Target, a bacterial BrnT family toxin: MKIECNPAKDKINQKKHGISLAAAAGMDWSRATIIQDERYDYGEDRYWVVDYIDNGKRLYILACTMQGQIIRAISLRKANKREVKRYGKQD

Starting binder, a 117-residue nanobody: QVQLAESGGGLVQPGGSLRLSCSASGGVSEILVMGWYRQAPGKQRELVASIWDLRMVITNYADSVKGRFTISRDNVEKRVYLEMNNLKPEDTAVYYCNANDLYGSYWGQGTQVTVSS

The predicted pose of the binder on its target:
Amino acid sequence: MKIECNPAKDKINQKKHGISLAAAAGMDWSRATIIQDERYDYGEDRYWVVDYIDNGKRLYILACTMQGQIIRAISLRKANKREVKRYGKQD
Amino acid sequence: QVQLAESGGGLVQPGGSLRLSCSASGGVSEILVMGWYRQAPGKQRELVASIWDLRMVITNYADSVKGRFTISRDNVEKRVYLEMNNLKPEDTAVYYCNANDLYGSYWGQGTQVTVSS
Repeated sequence: MKIECNPAKDKINQKKHGISLAAAAGMDWSRATIIQDERYDYGEDRYWVVDYIDNGKRLYILACTMQGQIIRAISLRKANKREVKRYGKQD
Repeated sequence: QVQLAESGGGLVQPGGSLRLSCSASGGVSEILVMGWYRQAPGKQRELVASIWDLRMVITNYADSVKGRFTISRDNVEKRVYLEMNNLKPEDTAVYYCNANDLYGSYWGQGTQVTVSS
């Protein structure tokens, strides 16, 4: 698979959240929690991917699309307290 | 080394059906997505259908094949199928199997599908 990042969106993500969209490559994609984002009609299927990055201790939320062999990263941020409670599990 | 083998192409009349099969062999433990692309003469290769094997199954279809084509996967056998129904002349193309792991993209050699009277 390939992770694609629009350079303009990556700049926005770095200003807003302090992290590059490219960091999503460090998720464990075979075991990440994936949730379809149905909050709005985006005109495309959107997903949240919830996982740790590079075997770290911090949980992240990636908003993305998945088309063909491409994951298109939209935003990447640290999980908030409620999200950590709900999705943060370490086996 | 992942190796892909396609089968099931051929000549069929408009309105007919074909089933394409693709098997993956070699270092295949972490394939995340498999799919089918097609290329007609003089056109660019386009996605037909994909199936992601994550903690949920996610499928995508080109608009031109929705409702006519169905992708499915056999996780045990590492196979992907494309059931093609109500075939039209515009479906004529070489169909390529594609598989991806975290690091690479792998392609089959292609199978010809021809829809003609």

The site combines target strand residues T33 to Q36, Y47, M66, Q67, I70 and I71 with loop residues M1, W29 to A32, G68 and Q69. Numbering runs sequentially along each chain, with no antibody scheme. All structures and changes in binding here are computed, not measured.

Start with M to V at position 34 in CDR1. The starting binder has no reliable pose, so the methionine's contacts are unknown. With this edit, it is predicted to bind more strongly, and the variant becomes the working design. A pose emerges in which valine only grazes the target's Q69, so the benefit may come from how this β-branched residue supports the loop.

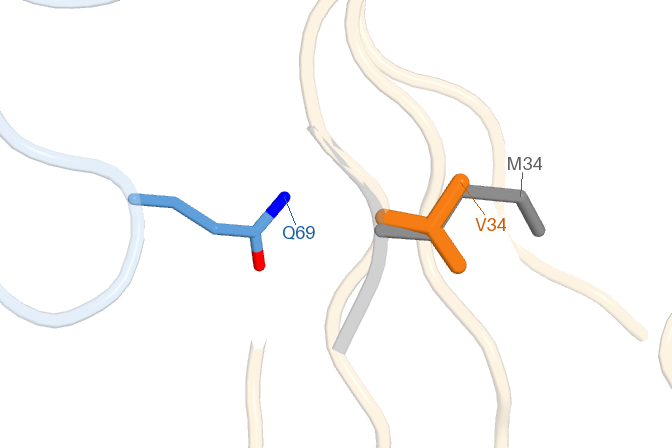
M to V at position 34 near target Q69, with the old side chain gray, the new one orange and target residues blue. These views use one predicted model apiece and draw its polar contacts as dashes; some don't hold up in repeat predictions, and the text doesn't count them.

Next is W to F at position 52 in CDR2. The tryptophan lies against target M1, M66 and G68 to I71, and hydrogen-bonds to the G68 backbone. What this edit does, basically, is cut predicted binding sharply. No dependable pose remains. Phenylalanine is smaller and lacks the indole NH, losses this working design apparently cannot absorb.

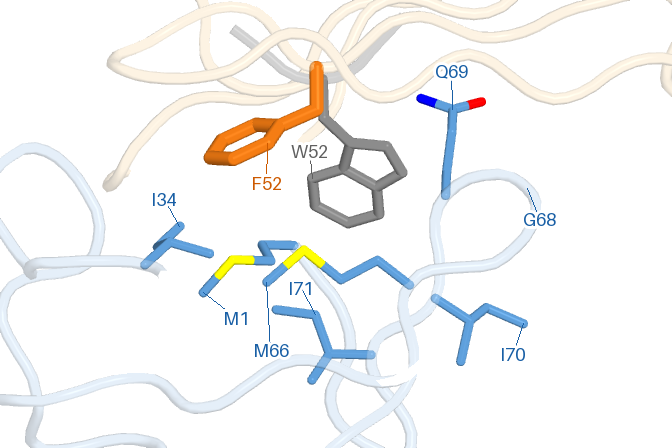
W to F at position 52, overlaid on the earlier pose, with target M1, M66 and G68 to I71.

Also in CDR2, M56 rests on target I34 and Y47. When M to R at position 56 is introduced, predicted binding is greatly weakened. The placement becomes uncertain, plausibly because a charge suits that hydrophobic patch poorly.

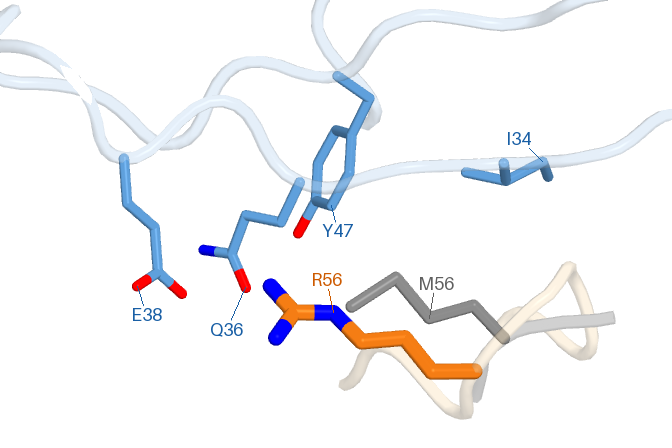
M to R at position 56, overlaid on the earlier pose, with target I34, Q36, E38 and Y47.

Take V to A at position 33, where the CDR1 valine packs against target Q69. This variant is predicted to bind far more weakly than the working design. It has no convincing pose, and removing two methyl groups may leave a gap beside Q69.

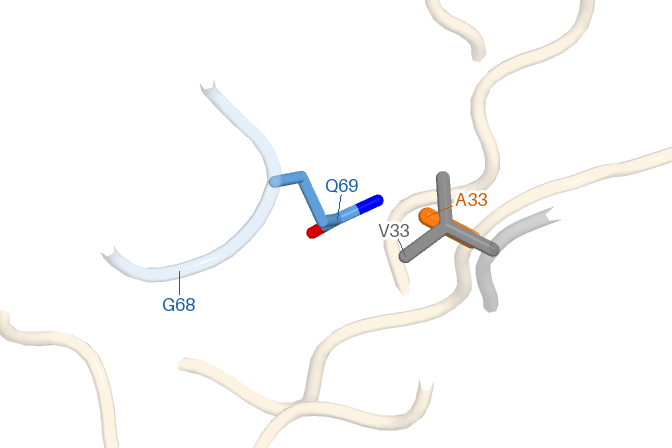
V to A at position 33, with target G68 and Q69.

For V to A at position 34, which replaces the valine brushing target Q69, the prediction is much weaker binding. The pose is lost. So light a contact hardly explains that, but with methionine also faring poorly, valine may simply fit the nanobody's own core best.

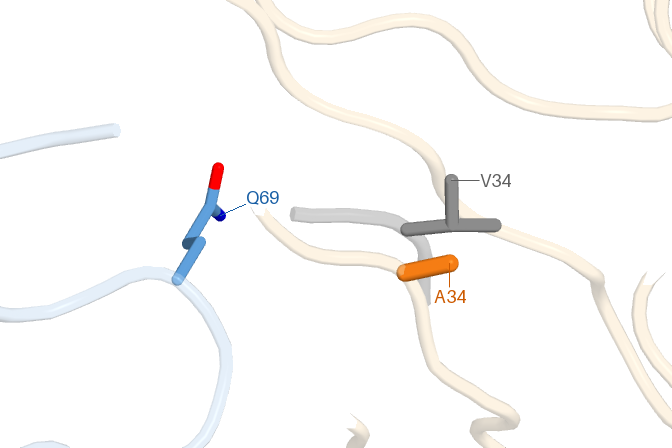
V to A at position 34, near target Q69.

The binder's R55 in CDR2 leans on target R31 and hydrogen-bonds to T33. If it is edited from R to Y at position 55, the binder is expected to bind far less strongly. No clear pose survives, perhaps because a rigid ring cannot reproduce arginine's reach and hydrogen bonding.

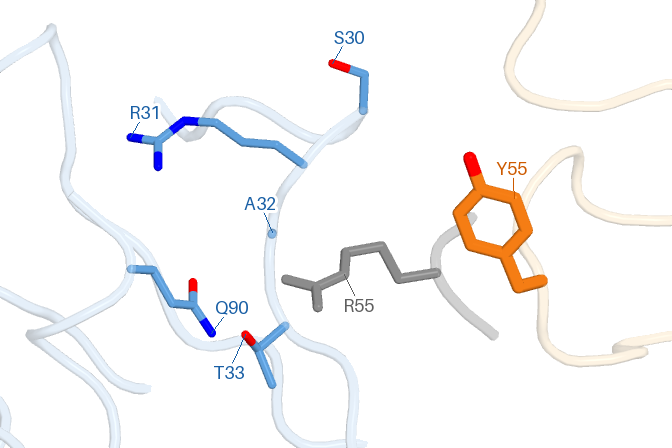
R to Y at position 55, overlaid on the earlier pose, with target S30 to T33.

In CDR3, D101 makes a backbone-to-backbone hydrogen bond with target M1. The effect of D to R at position 101 is a large drop in predicted binding. The pose turns unreliable. Arginine has the same backbone groups, so that contact does not explain it; reversing the charge near the target's amino terminus might.

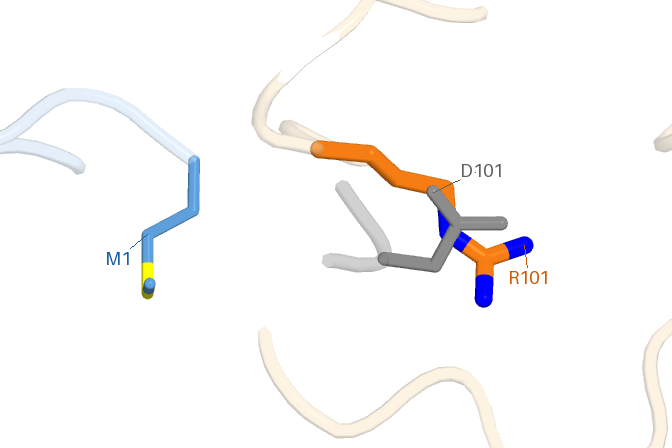
D to R at position 101, overlaid on the earlier pose, with target M1.

W to I at position 52 replaces the indole that spans target M1, M66 and G68 to I71. When it goes into the working design, modelled binding is severely weakened. The binder has no settled placement, suggesting that a compact branched group cannot cover this broad patch.

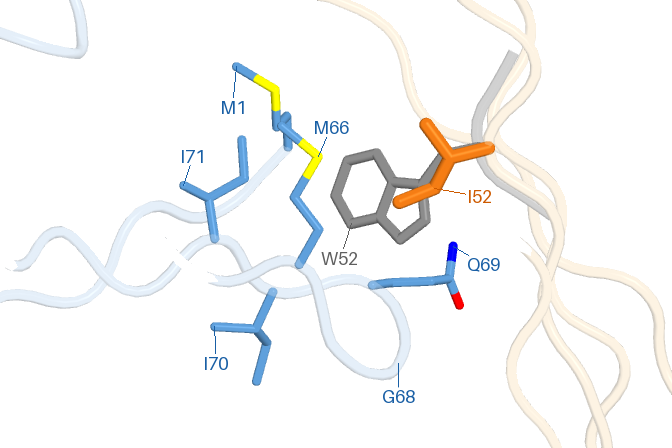
W to I at position 52, overlaid on the earlier pose, with target M1, M66 and G68 to I71.

Consider N to T at position 98, where the CDR3 asparagine hydrogen-bonds to target Q69. This variant is computed to bind much more weakly. Its pose is uncertain. Threonine is polar too, but its hydroxyl may not reach where the amide does.

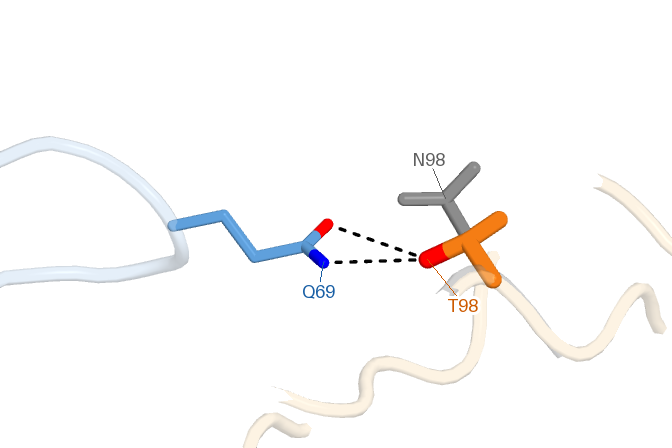
N to T at position 98, with target Q69.

Nearby, the binder's N100 sits against target M1. For N to V at position 100, the predicted result is far weaker binding. No trustworthy pose is found. Valine looks reasonable beside methionine, but the position may need a polar group or dislike β-branching.

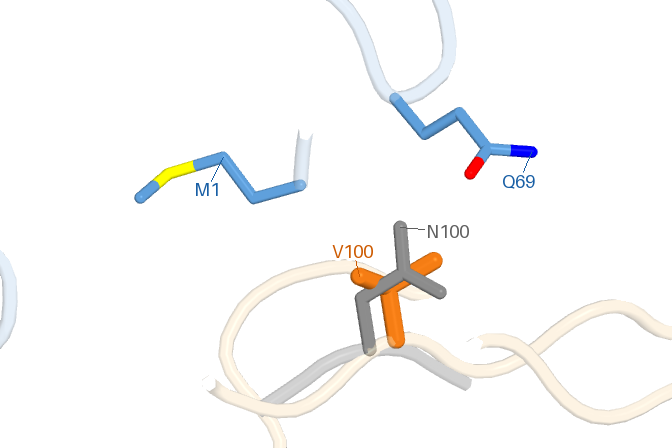
N to V at position 100, with target M1 and Q69.

W to L at position 52 puts another aliphatic residue in place of the ring system bonded to target G68. Edited this way, the binder is predicted to bind far less strongly. The pose again dissolves, suggesting that hydrophobicity alone is insufficient here.

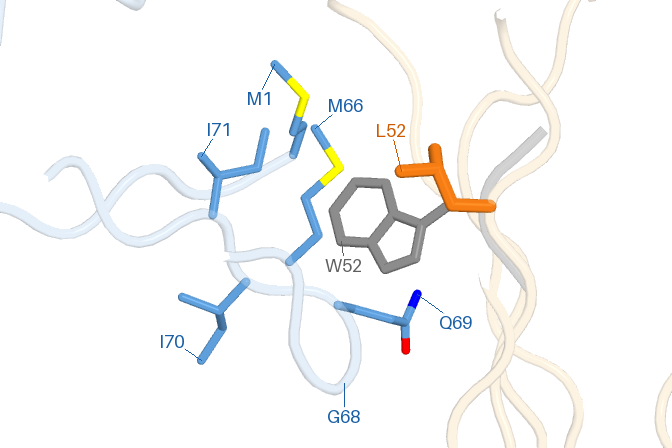
W to L at position 52, overlaid on the earlier pose, with target M1, M66 and G68 to I71.

In CDR1, L32 nestles against target W29 and S30. What L to F at position 32 does is reduce predicted binding drastically. There is no firm pose to inspect, though the ring may be too bulky for the space.

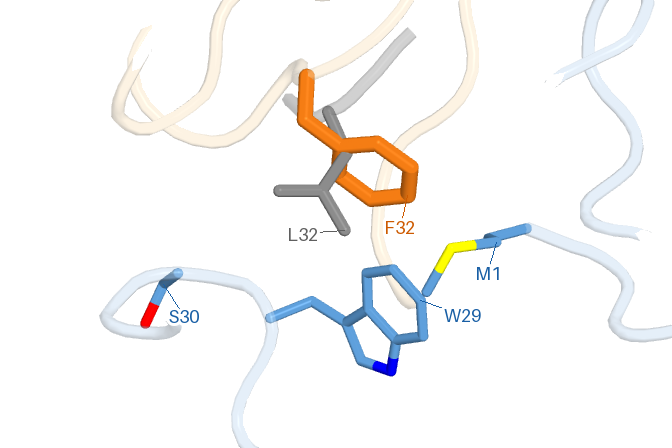
L to F at position 32, with target M1, W29 and S30.

V to H at position 33 changes the valine lying against target Q69. Once it is introduced, computed binding is greatly weakened. The binder cannot be placed with confidence, and a larger, polar ring probably fits this spot badly.

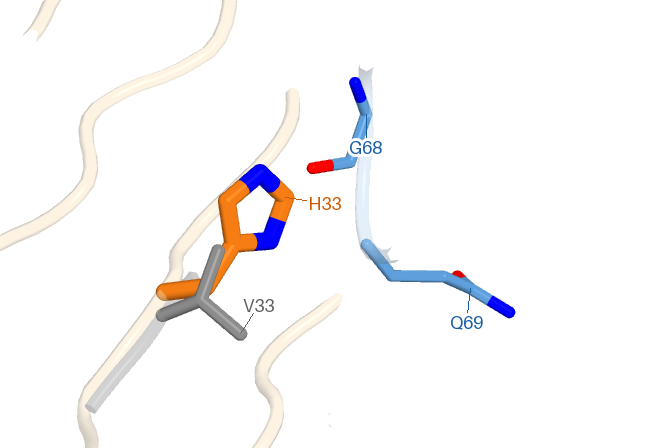
V to H at position 33, with target G68 and Q69.

Now take N to D at position 100, the asparagine touching target M1. This variant is predicted to bind more strongly and becomes the working design. Aspartate keeps the M1 contact and adds a hydrogen bond to target Q69, although the binder's L32 loses target W29 and its L47 loses G68. The carboxylate may be a better acceptor, while preserving a shape that valine does not.

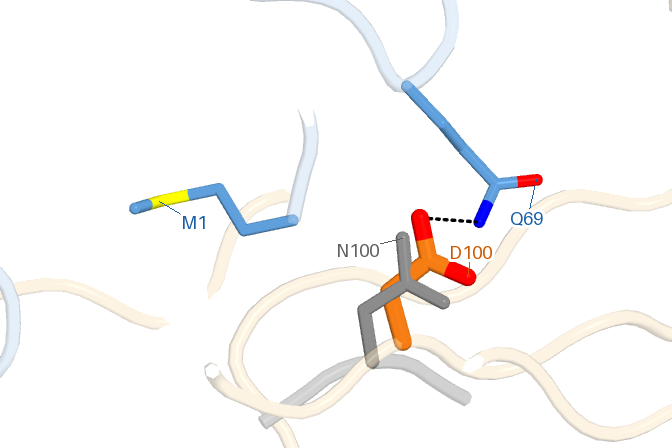
N to D at position 100, with target M1 and Q69.

The binder's D53 in CDR2 has no persistent contact with the target. For D to L at position 53, the prediction is much stronger binding, and this edit is carried forward too. Leucine makes no lasting contact either, but the binder's L54 now packs on target W29 and its L47 regains G68. The effect looks indirect, perhaps through a better-seated CDR2 or the removal of an awkward charge.

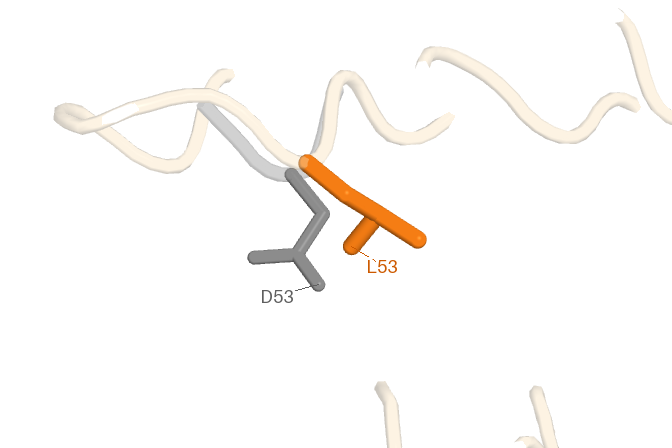
D to L at position 53, with no target residue close enough to be drawn.

W to F at position 52 now returns with D100 and L53 in place, the tryptophan still covering its patch and bonding to target G68. With this edit, the binder is expected to bind about as strongly, and the working design keeps tryptophan. Phenylalanine packs on target M66 and G68 to I71 without the hydrogen bond, and the binder's V33 picks up the M1 contact. The intervening edits seem to make the interface more forgiving, though neither is tested alone with phenylalanine.

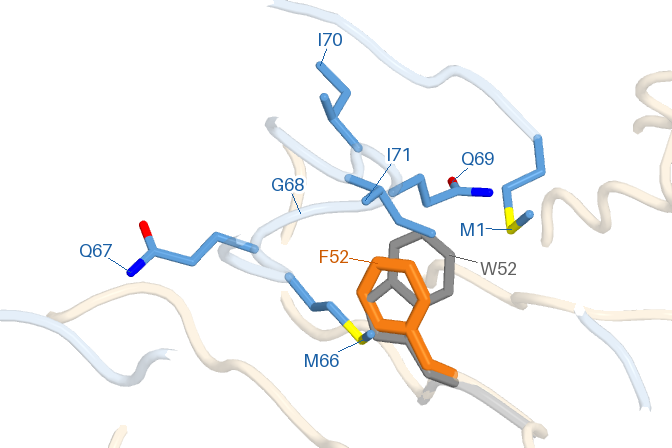
W to F at position 52, with target M1 and M66 to I71.

V to L at position 33 enlarges the side chain resting on target Q69. What this does is lower predicted binding substantially. Leucine still touches Q69, but the binder's D101 loses its backbone bond to target M1, while D100 gains a bond to that backbone. The extra bulk probably displaces CDR3. Together with alanine and histidine, this suggests a space closely fitted to valine.

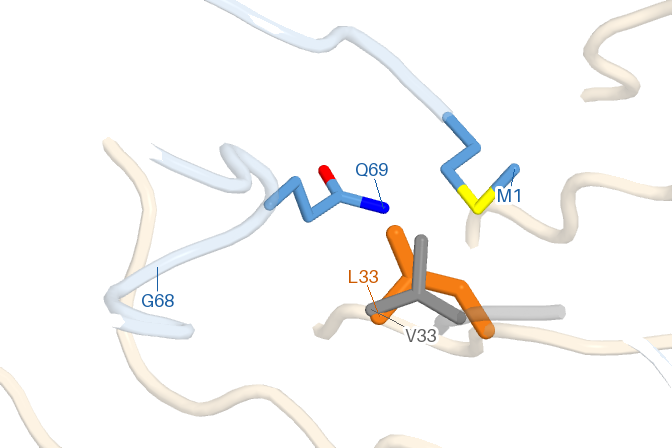
V to L at position 33, with target M1, G68 and Q69.

The binder's L32 at this point touches target M1, W29 and S30. When L to T at position 32 is introduced, predicted binding is essentially unchanged, so leucine stays. Threonine retains only M1, and the binder's L102 also comes to rest on M1, possibly compensating. Less bulk seems tolerable here, whereas phenylalanine fared badly in an earlier working design.

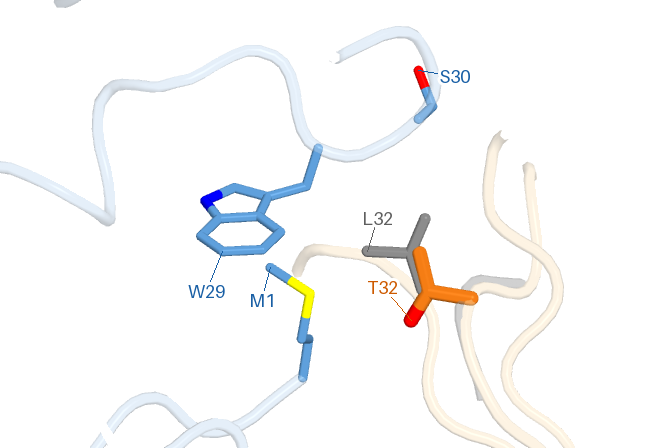
L to T at position 32, with target M1, W29 and S30.

The best design overall combines M to V at position 34, N to D at position 100 and D to L at position 53. It has a confidently modelled interface and is predicted to bind far more strongly than the starting nanobody.

Final binder: QVQLAESGGGLVQPGGSLRLSCSASGGVSEILVVGWYRQAPGKQRELVASIWLLRMVITNYADSVKGRFTISRDNVEKRVYLEMNNLKPEDTAVYYCNADDLYGSYWGQGTQVTVSS

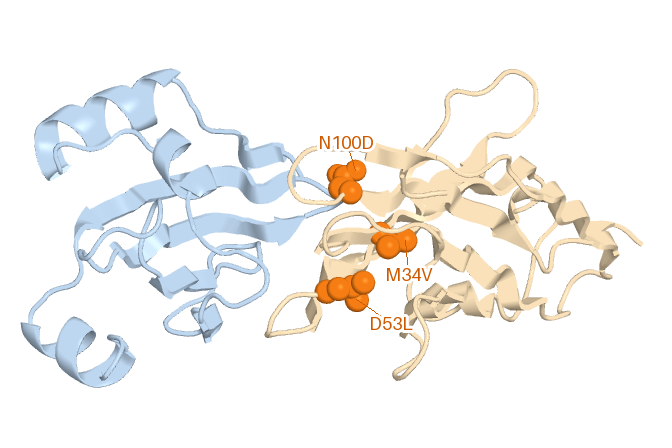
The final complex, with the target pale blue, the binder pale orange and side chains that differ from the start as orange spheres.

For this target, the predictions favor an aromatic residue at binder position 52 over target M66 and G68 to I71, with tryptophan the safer choice. The binder's L54, M56 and I58 extend the hydrophobic cover across target W29, I34, Y47 and M66, while R55 hydrogen-bonds to R31 and T33. Target Q69 suits a snug valine at binder position 33 and hydrogen bonds from Y37 and N98, though Y37, L54 and I58 are untested by edits. Against target M1, the binder does best with aspartates at 100 and 101; the D100 bond to Q69 is absent from the final model, so it may not be essential. Valine at 34 and leucine at 53 appear to help indirectly.

The predictions argue against resizing 33 or 34, aliphatic replacements at 52, arginine at 56 or 101, aromatic rings at 32 or 55, and β-branched residues at 98 or 100. Most of those warnings come from an early, apparently fragile working design, and phenylalanine at 52 shows that tolerance can change with the rest of the binder.